Reading a minibinder's interface with a prolyl isomerase

An arginine, long and positively charged, stands beside a hydrophobic pocket on the target, a eukaryotic peptidyl-prolyl cis-trans isomerase. Facing it is a helical minibinder of 63 residues that ends in an extended tail. Every structure here is computed, and every effect on binding comes from a model's assessment of the predicted interface, not from a measurement.

Target sequence: MSQGNVVLETTLGNITLELYWNETPRTCKNFYELSKRGYYNNVKFHRIIHDFMIQGGDPTGTGRGGESIYGGKFEDEITSLKHTGAGILSMANSGPNTNGSQFFITLAPTPHLDKKHTVFGRVSRGMNVVKNMGQVATDGKDQPLDNIMILKAYVE

Starting binder sequence: SEEAAYKFVVKRAEKLAKPEHKDVIEKLWELFKEKKYEEVYNLAFELRKKLLEEEGGGTFVLP

Modelled complex:
């Protein structure tokens, strides 16, 4: 039974994500399988807010899309894990129990998100890449002016 | 800090708000100053959800 890392090969470099399988198994399985299937390939980080987080995982690139492996939205896995600093991997949503495929990586502590988003991993390598992404120029809707793409997501 | 995080929440709502939302923004600052942080979060969430529904709905609004 695989419980490996996920690597996001991006236009700005590679990010390796350690997943918290024991704490959030359904969320980790979703992210791992989507990565393994190529679901995130050629998907941009469509929303970046400086000093806060970088967000991606929507194949449509609009912020409105993305499906889980479970066929739609799925429940939160709220644990004792918190958004304690930069490099926390967590699920984007549209309210309670609306997880799909969209995720974010923090650039700073975000305690206002604790118990509202499933924390399911962390950046284990490539935090410099994440920081650089967090500094790109964005428009008034927080969209990067130049696309930042996941070229390939894969498991290791 | 928790205070800094919820101030960020109010400032983001203020940036996104339209002129017709002036009363909501005033309420957010009142709740923030009273340290009613869960109410700050909930009101800010409702505002953001409403704004995104006007743009086409279905948007992953959070974080």
């Amino acid at each position: 039974m695989s419980q490996g890392n996920v690597v996001l090969e991006t236009t700005l470099g590679n990010i390796t994500l350690e997943l918290y399988w024991n704490e959030t198994p359904r969320t980790c399985k979703n992210f791992y399988e989507l990565s393994k299937r190529g679901y995130y390939n050629n998907v941009k980080f469509h929303r970046i807010i400086h000093d806060f987080m970088i967000q991606g995982g929507d194949p449509t690139g609009t912020g409105r899309g993305g499906e889980s492996i479970y066929g739609g939205k799925f429940e939160d896995e709220i644990t004792s894990l918190k958004h304690t600093g930069a490099g926390i991997l967590s699920m984007a949503n549209s309210g309670p129990n609306t997880n799909g495929s969209q995720f974010f990586i923090t650039l700073a502590p975000t305690p206002h998100l604790d118990k509202k988003h499933t924390v399911f991993g962390r950046v284990s390598r490539g935090m410099n890449v994440v920081k650089n992404m967090g500094q790109v120029a964005t428009d008034g809707k927080d969209q990067p002016l130049d696309n930042i793409m996941i070229l390939k997501a894969y498991v290791e | 800090s928790e205070e800094a995080a919820y101030k960020f929440v109010v400032k983001r709502a203020e940036k996104l708000a339209k002129p017709e939302h002036k009363d909501v923004i005033e309420k957010l600052w009142e709740l923030f100053k009273e340290k009613k942080y869960e109410e700050v979060y909930n009101l800010a969430f409702e505002l953001r959800k409403k704004l995104l529904e006007e743009e086409g709905g279905g948007t992953f609004v959070l974080p």

That arginine is the target's Arg47, and the pocket is lined by Phe52, Met53, Ala92, Phe104, Leu113 and His117. At the start, the binder's last residue, Pro63, fills the pocket, while the tail before it forms backbone hydrogen bonds with the target's Gly63 and Asn93. The binder's first helix lies against the target's Pro111, His112 and Phe52, and its third reaches Ser94, Gly95 and Lys116. Each variant is made from, and compared with, the reference, meaning the best design so far.

Where does a variant with Gly56 to Tyr and Leu62 to Lys, both in the binder's tail, land relative to the reference? Far below it in predicted binding. Tyr56 lies against the target's Arg64 and hydrogen-bonds to Gln143, where glycine made little contact, and Lys62 keeps the backbone bond to Asn93. However, the binder's Phe60 loses its packing against the target's Ala92 and Asn93. The tail seems less well seated, though neither substitution can be blamed alone.

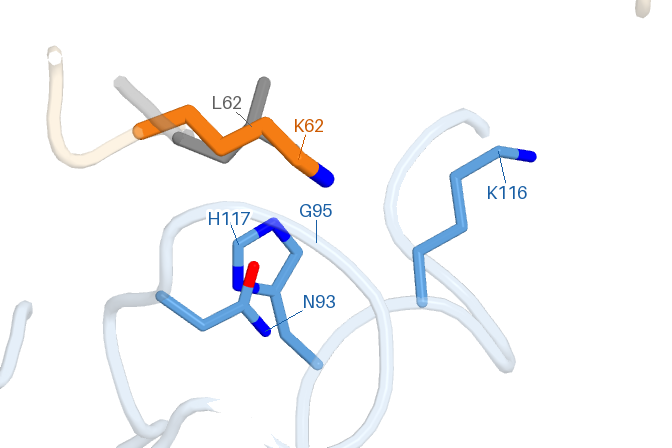
Leu62 to Lys near the target's Asn93, Gly95, Lys116 and His117, with the old side chain gray, the new one orange and target residues blue. Only one of the repeated predictions is pictured each time, with dashes for its possible hydrogen bonds; the discussion ignores those that don't recur across predictions.

Should Ala5 to Ser, in the first helix, count as a gain-of-binding variant? Yes, it is predicted to gain binding. Alanine simply rested against the target's Pro111 and His112. Serine keeps the Pro111 contact and hydrogen-bonds to both the backbone and the side chain of His112. A hydroxyl probably suits this spot because it reaches polar partners while adding little bulk. This variant becomes the reference.

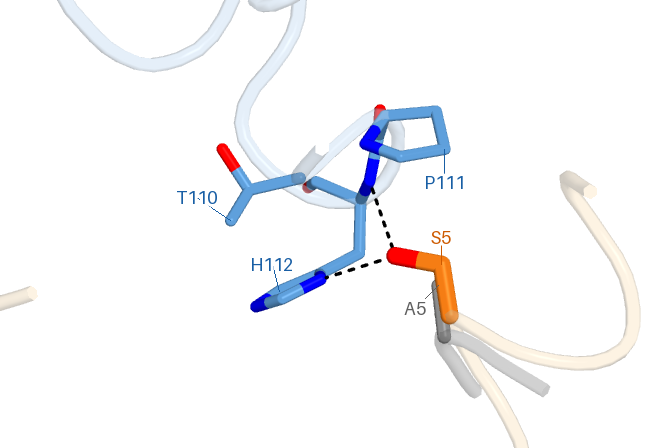
Ala5 to Ser beside the target's Thr110, Pro111 and His112.

Hypothetically, would Arg12 to Glu in the first helix, with Phe45 to Leu in the third, make the binder worse or better? Neither, by the prediction, so the reference stays. Glu12 escapes the like charge of the target's Arg47, but gives up the Ile49 contact and faces Asp142 with a negative charge instead of a salt bridge. Leu45 loses the aromatic ring's contact with the target's Ser94 and Gly95. Compensation may explain the tie, since the binder's Lys15 now pairs with Asp142 and its Lys49 bonds to the Ser94 backbone.

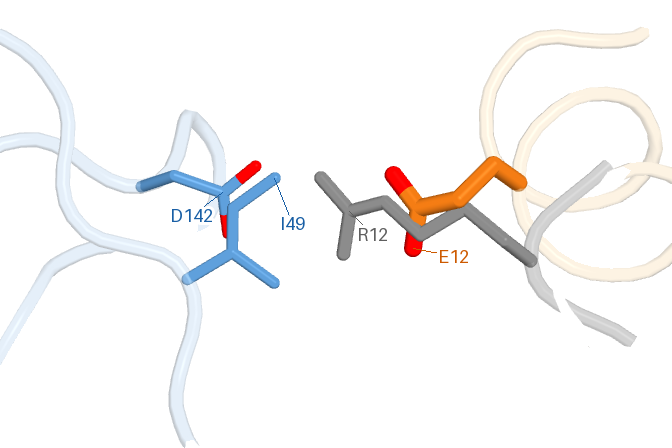
Arg12 to Glu with the target's Ile49 and Asp142.

May I ask whether Leu16 to Lys, further along the first helix, is bad news for binding? It is predicted to be neither good nor bad, and is not kept. Leucine had no lasting contact, whereas lysine forms a salt bridge with the target's Asp142 and a hydrogen bond to the Gly140 backbone. Such bonds may be worth little at an interface's edge, where water competes for them.

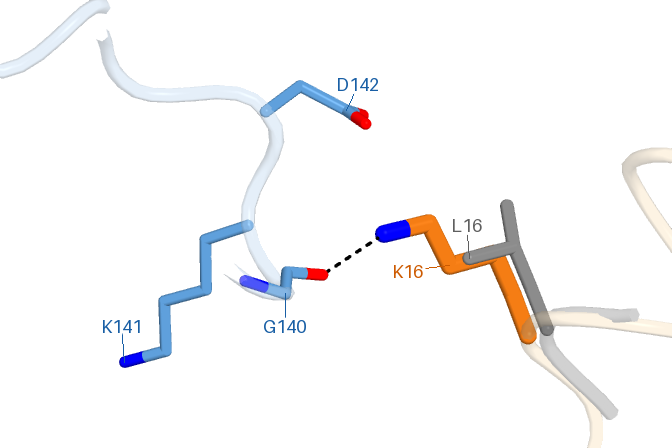
Leu16 to Lys near the target's Gly140, Lys141 and Asp142.

Would you expect Phe8 to Val, in the first helix, to destabilise the complex? Yes, the modelled complex is much less stable. Phe8 lay against the target's Phe52 at the pocket's rim, and valine makes no lasting contact. Being hydrophobic is apparently not enough here without the reach of a ring.

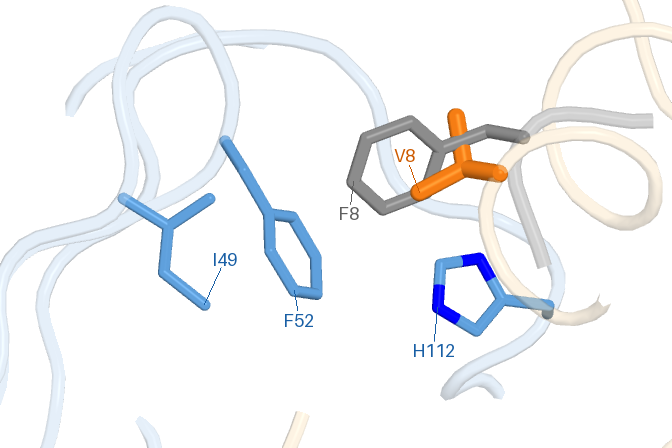
Phe8 to Val with the target's Ile49, Phe52 and His112.

Could you tell me whether Ser5 to Asn tends to improve or spoil binding? It spoils predicted binding badly. Asparagine still touches the target's Pro111 and His112 but loses serine's hydrogen bonds. Since alanine also lacked them and was tolerated at the start, the larger amide may in addition fit this close approach poorly. Ser5 stays.

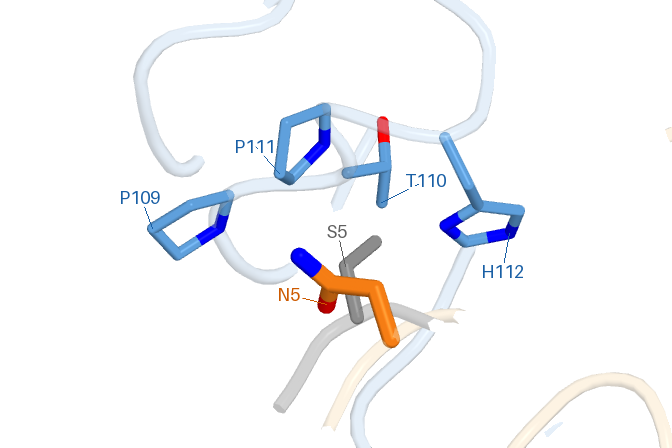
Ser5 to Asn beside the target's Pro109, Thr110, Pro111 and His112.

Where does Arg48 to Lys, in the third helix, land relative to the reference? Above it in predicted binding. Arg48 sat close to the like charge of the target's Arg47, while lysine has no steady partner in this model. The binder's Phe60 also gains contact with the target's Arg47 and Gly63. Lysine is still positive, but its smaller head may crowd the arginine less. The substitution is carried forward.

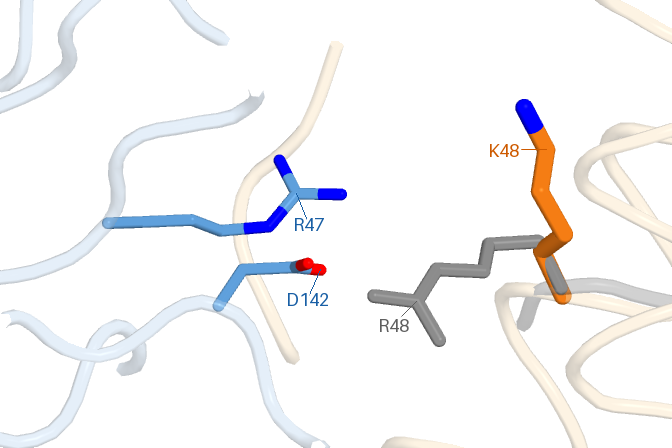
Arg48 to Lys near the target's Arg47 and Asp142.

Is a variant with Phe8 to Ile and Gly56 to Gln a gain-of-binding variant? No, it is predicted to lose a great deal of binding. Gln56 gains packing and a hydrogen bond with the target's Arg64, but Ile8 loses the ring's contacts with Phe52 and His112. That echoes valine at position 8, although the pairing leaves each substitution's share unknown.

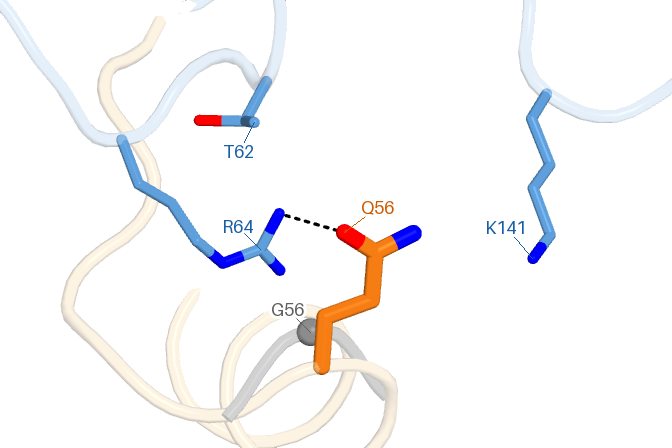
Gly56 to Gln near the target's Thr62, Arg64 and Lys141.

Would Thr59 to Phe and Pro63 to Ala, together in the tail, make the binder worse or better? Better, according to the prediction, and the pose shifts. Thr59 only skimmed the target. Phe59 settles among the target's Arg64, Ala92, Asn93 and Gln102, roughly where the binder's Phe60 used to be, with backbone bonds to the target's Gln55 and Gly63. Ala63 keeps proline's backbone bond to Arg47 and its Phe52 contact, but leaves the depth of the pocket to the binder's Val61.

In effect, the tail slides into a new register. Phe60 now bonds to the target's Asn93 backbone and Val61 to Arg47, while the binder's Lys48 ends up near Arg47. The new arrangement probably explains the gain, which belongs to the pair. Both substitutions enter the reference.

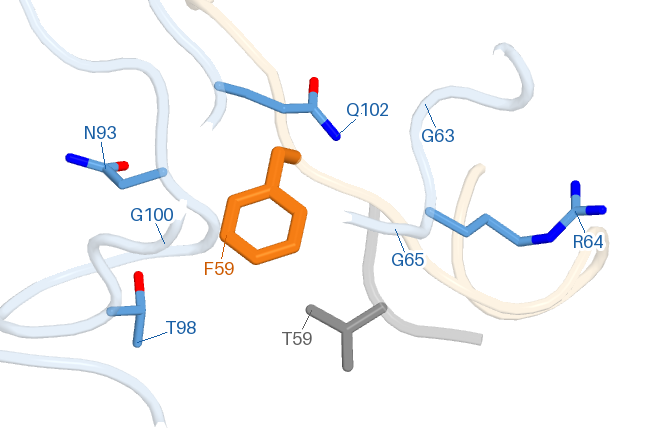
Thr59 to Phe, with the old binder laid onto the new pose, among the target's Gly63, Arg64, Asn93 and Gln102.

Is the binder's Glu55 to Gln, at the end of the third helix, bad news? The prediction is neither good nor bad, and the reference stands. Glutamate only grazed the target's Arg64 and Lys141, and glutamine grazes Arg64, so the lost charge was probably contributing little.

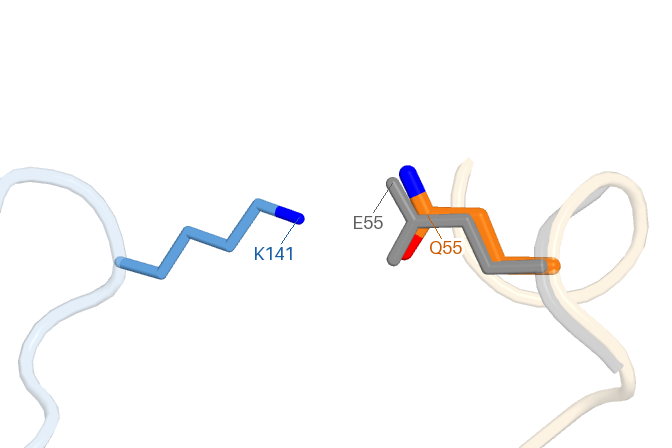
The binder's Glu55 to Gln near the target's Lys141.

Would you expect Tyr41 to Arg in the third helix, with Phe60 to Tyr in the tail, to destabilise the complex? Yes, it is predicted to be less stable. Tyr41 lay against the target's His112 and Lys116. Arginine bonds to the backbone of His112 and Asp114 but brings a positive charge next to Lys116. Tyr60 keeps the Asn93 backbone bond and adds contacts with Ser94 and Gly95. Repulsion and the lost ring at 41 are plausible costs, though this variant cannot isolate them.

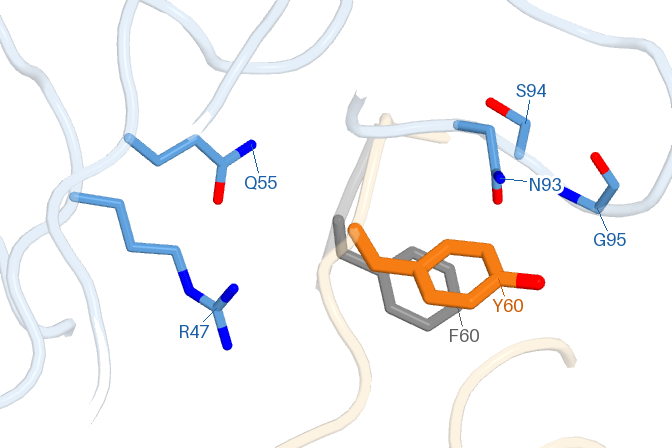
Phe60 to Tyr with the target's Arg47, Gln55, Asn93, Ser94 and Gly95.

Does Arg12 to Gln with Phe59 to His tend to improve or spoil binding? It severely spoils predicted binding, and the pose shifts. Gln12 loses the salt bridge to the target's Asp142. His59 merely brushes the surface where phenylalanine was lodged, and the tail's bonds from Phe60 to the target's Asn93 and from Val61 to Arg47 disappear. An earlier variant lost Arg12 without harm, so the smaller, more polar ring at 59 is the likelier cause, but it is not tested alone.

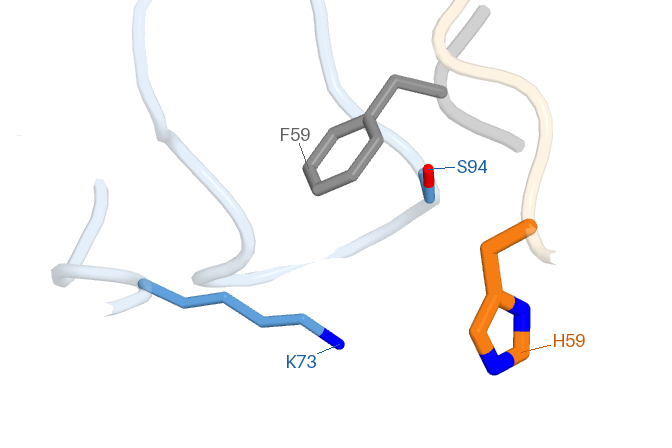
Phe59 to His, with the old binder laid onto the new pose, near the target's Lys73 and Ser94.

Where does Gly56 to Ala land relative to the reference? Below it in predicted binding. Both residues make only glancing contact with the target's Arg64, so contacts do not explain the drop. Glycine may allow a bend between helix and tail that other residues resist, which would also fit the poor showing of the variants carrying Tyr or Gln here.

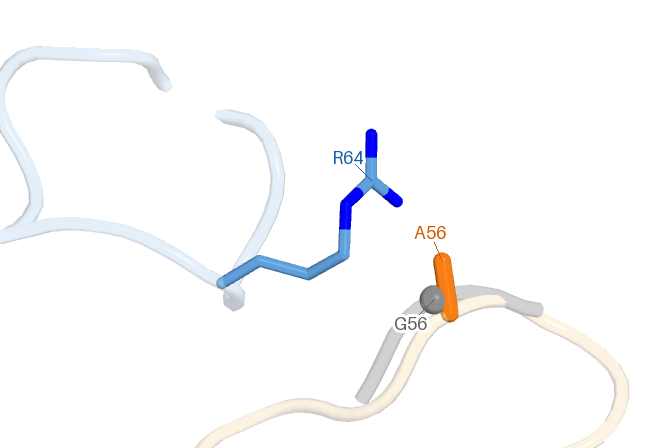
Gly56 to Ala beside the target's Arg64.

Should Ser1 to Lys, at the binder's amino terminus, be considered a gain of binding? No, its predicted effect is neutral, and it is left out. Either residue hardly reaches the target's Pro111, so the added charge seems to have nothing to act on.

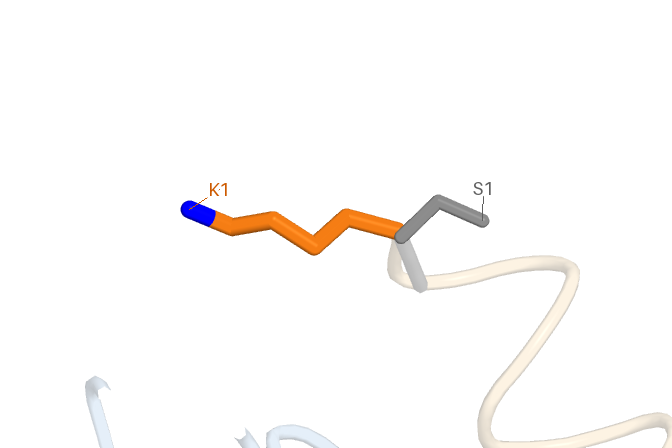
Ser1 to Lys, with no target residue close enough to be drawn.

Hypothetically, would Phe59 to Tyr make the binder worse or better? Neither, in the model, and Phe59 remains. Tyrosine keeps the same backbone bonds and the same seat among the target's Arg64, Ala92, Asn93 and Gln102. The six-membered ring appears to be what counts, with the hydroxyl tolerated but unrewarded.

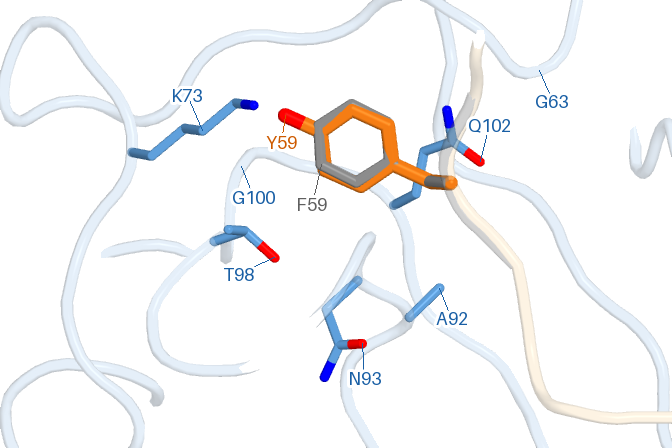
Phe59 to Tyr among the target's Gly63, Lys73, Ala92, Asn93 and Gln102.

If I may ask, is Val9 to Ile, in the first helix, bad news for binding? No, nor is it predicted to be good news, so valine stays. Both branched side chains rest against the target's His112, and the extra carbon finds no new partner.

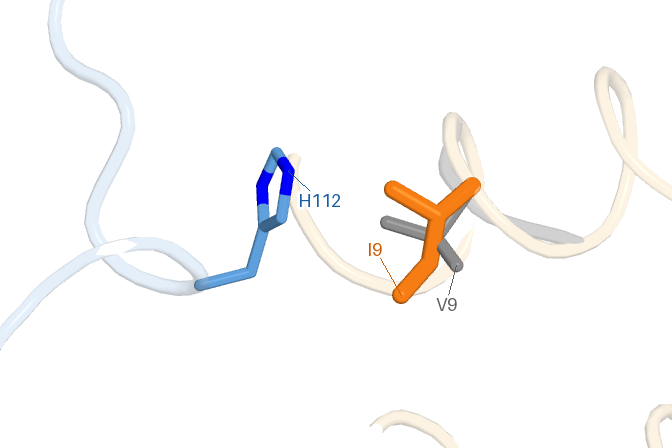
Val9 to Ile against the target's His112.

Would you expect Leu62 to Glu, in the tail, to destabilise the complex? Yes, the predicted destabilisation is large. The backbone bond from position 62 to the target's His112 survives, but the neighbouring Ala63 loses its bond to Arg47. A charge beside the hydrophobic pocket may unsettle the end of the tail. The variant with lysine here also fared badly, though in the earlier register and with a second substitution.

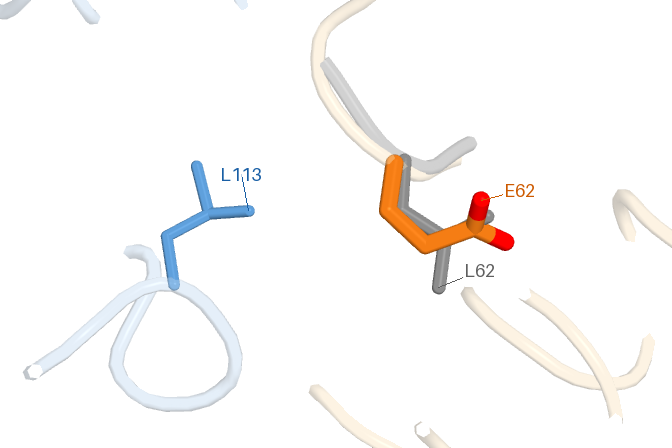
Leu62 to Glu near the target's Leu113.

Could you say whether Phe45 to Met with Lys48 to Ile, both in the third helix, tends to improve or spoil binding? It spoils predicted binding considerably. Met45 loses the contact with the target's Gly95, and Ile48 removes the like charge near Arg47 without gaining a partner. Leucine at 45 lost that contact too in a variant that held level, so the contacts leave this drop largely unexplained. Removing a repulsion evidently does not guarantee a gain.

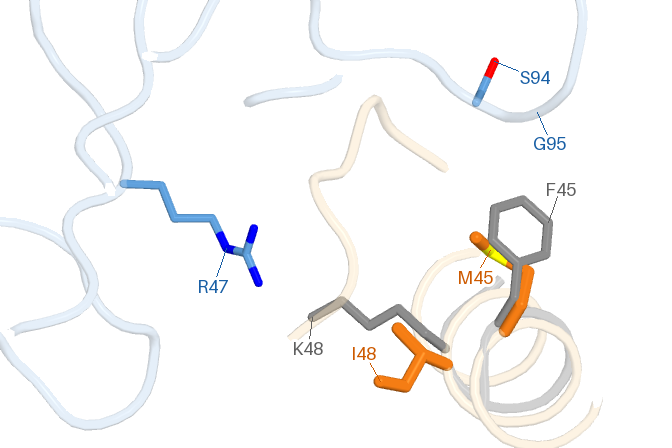
Phe45 to Met and Lys48 to Ile with the target's Arg47, Ser94 and Gly95.

Where does Tyr41 to Met land relative to the reference? Below it in predicted binding. Methionine touches the target's His112 and Lys116 just as tyrosine did, so the list of partners offers no explanation. A flat, rigid ring may fit them better than a flexible chain, which would agree with the variant carrying arginine here.

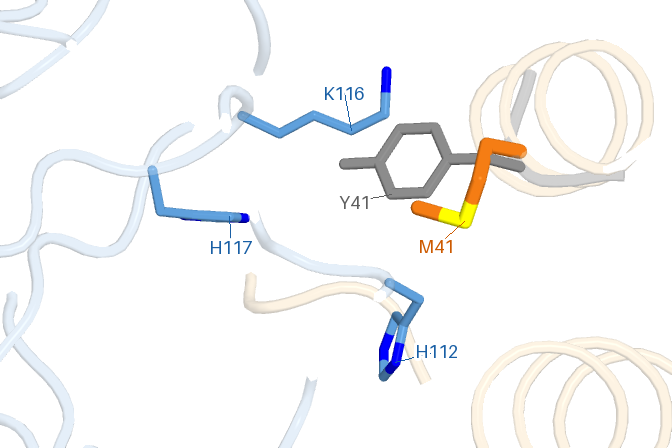
Tyr41 to Met with the target's His112, Lys116 and His117.

The best design overall carries Ala5 to Ser, Arg48 to Lys, Thr59 to Phe and Pro63 to Ala. Its predicted binding is far better than the starting design's, and its interface is modelled with confidence.

Final binder sequence: SEEASYKFVVKRAEKLAKPEHKDVIEKLWELFKEKKYEEVYNLAFELKKKLLEEEGGGFFVLA

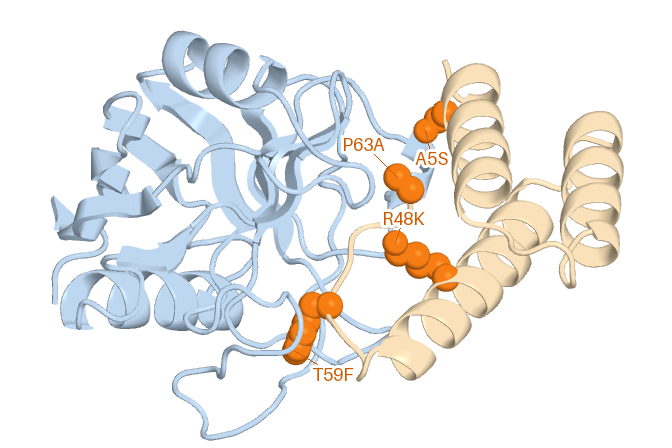
The whole final complex, with the target pale blue, the binder pale orange and the side chains that differ from the start as orange spheres.

For this target, the predictions favor an extended tail whose backbone hydrogen-bonds to the target's Arg47, Gln55, Gly63, Asn93 and His112. That tail does best with Phe or Tyr at binder position 59, seated by the target's Ala92 and Gln102, and with Val61 in the hydrophobic pocket, followed by Leu62 and Ala63. Glycine is preferred at 56, where the tail leaves the helix.

On the helices, the predictions favor a small hydroxyl at 5 to bond with the target's His112, a phenylalanine at 8 to reach Phe52, Val or Ile at 9, tyrosine at 41 against His112 and Lys116, and lysine over arginine at 48. They count against a larger amide at 5, branched aliphatic residues at 8, flexible replacements at 41, side chains at 56, charge at 62 and probably histidine at 59. Changing charges at the fringe, at positions 1, 16 and 55, brings no predicted benefit.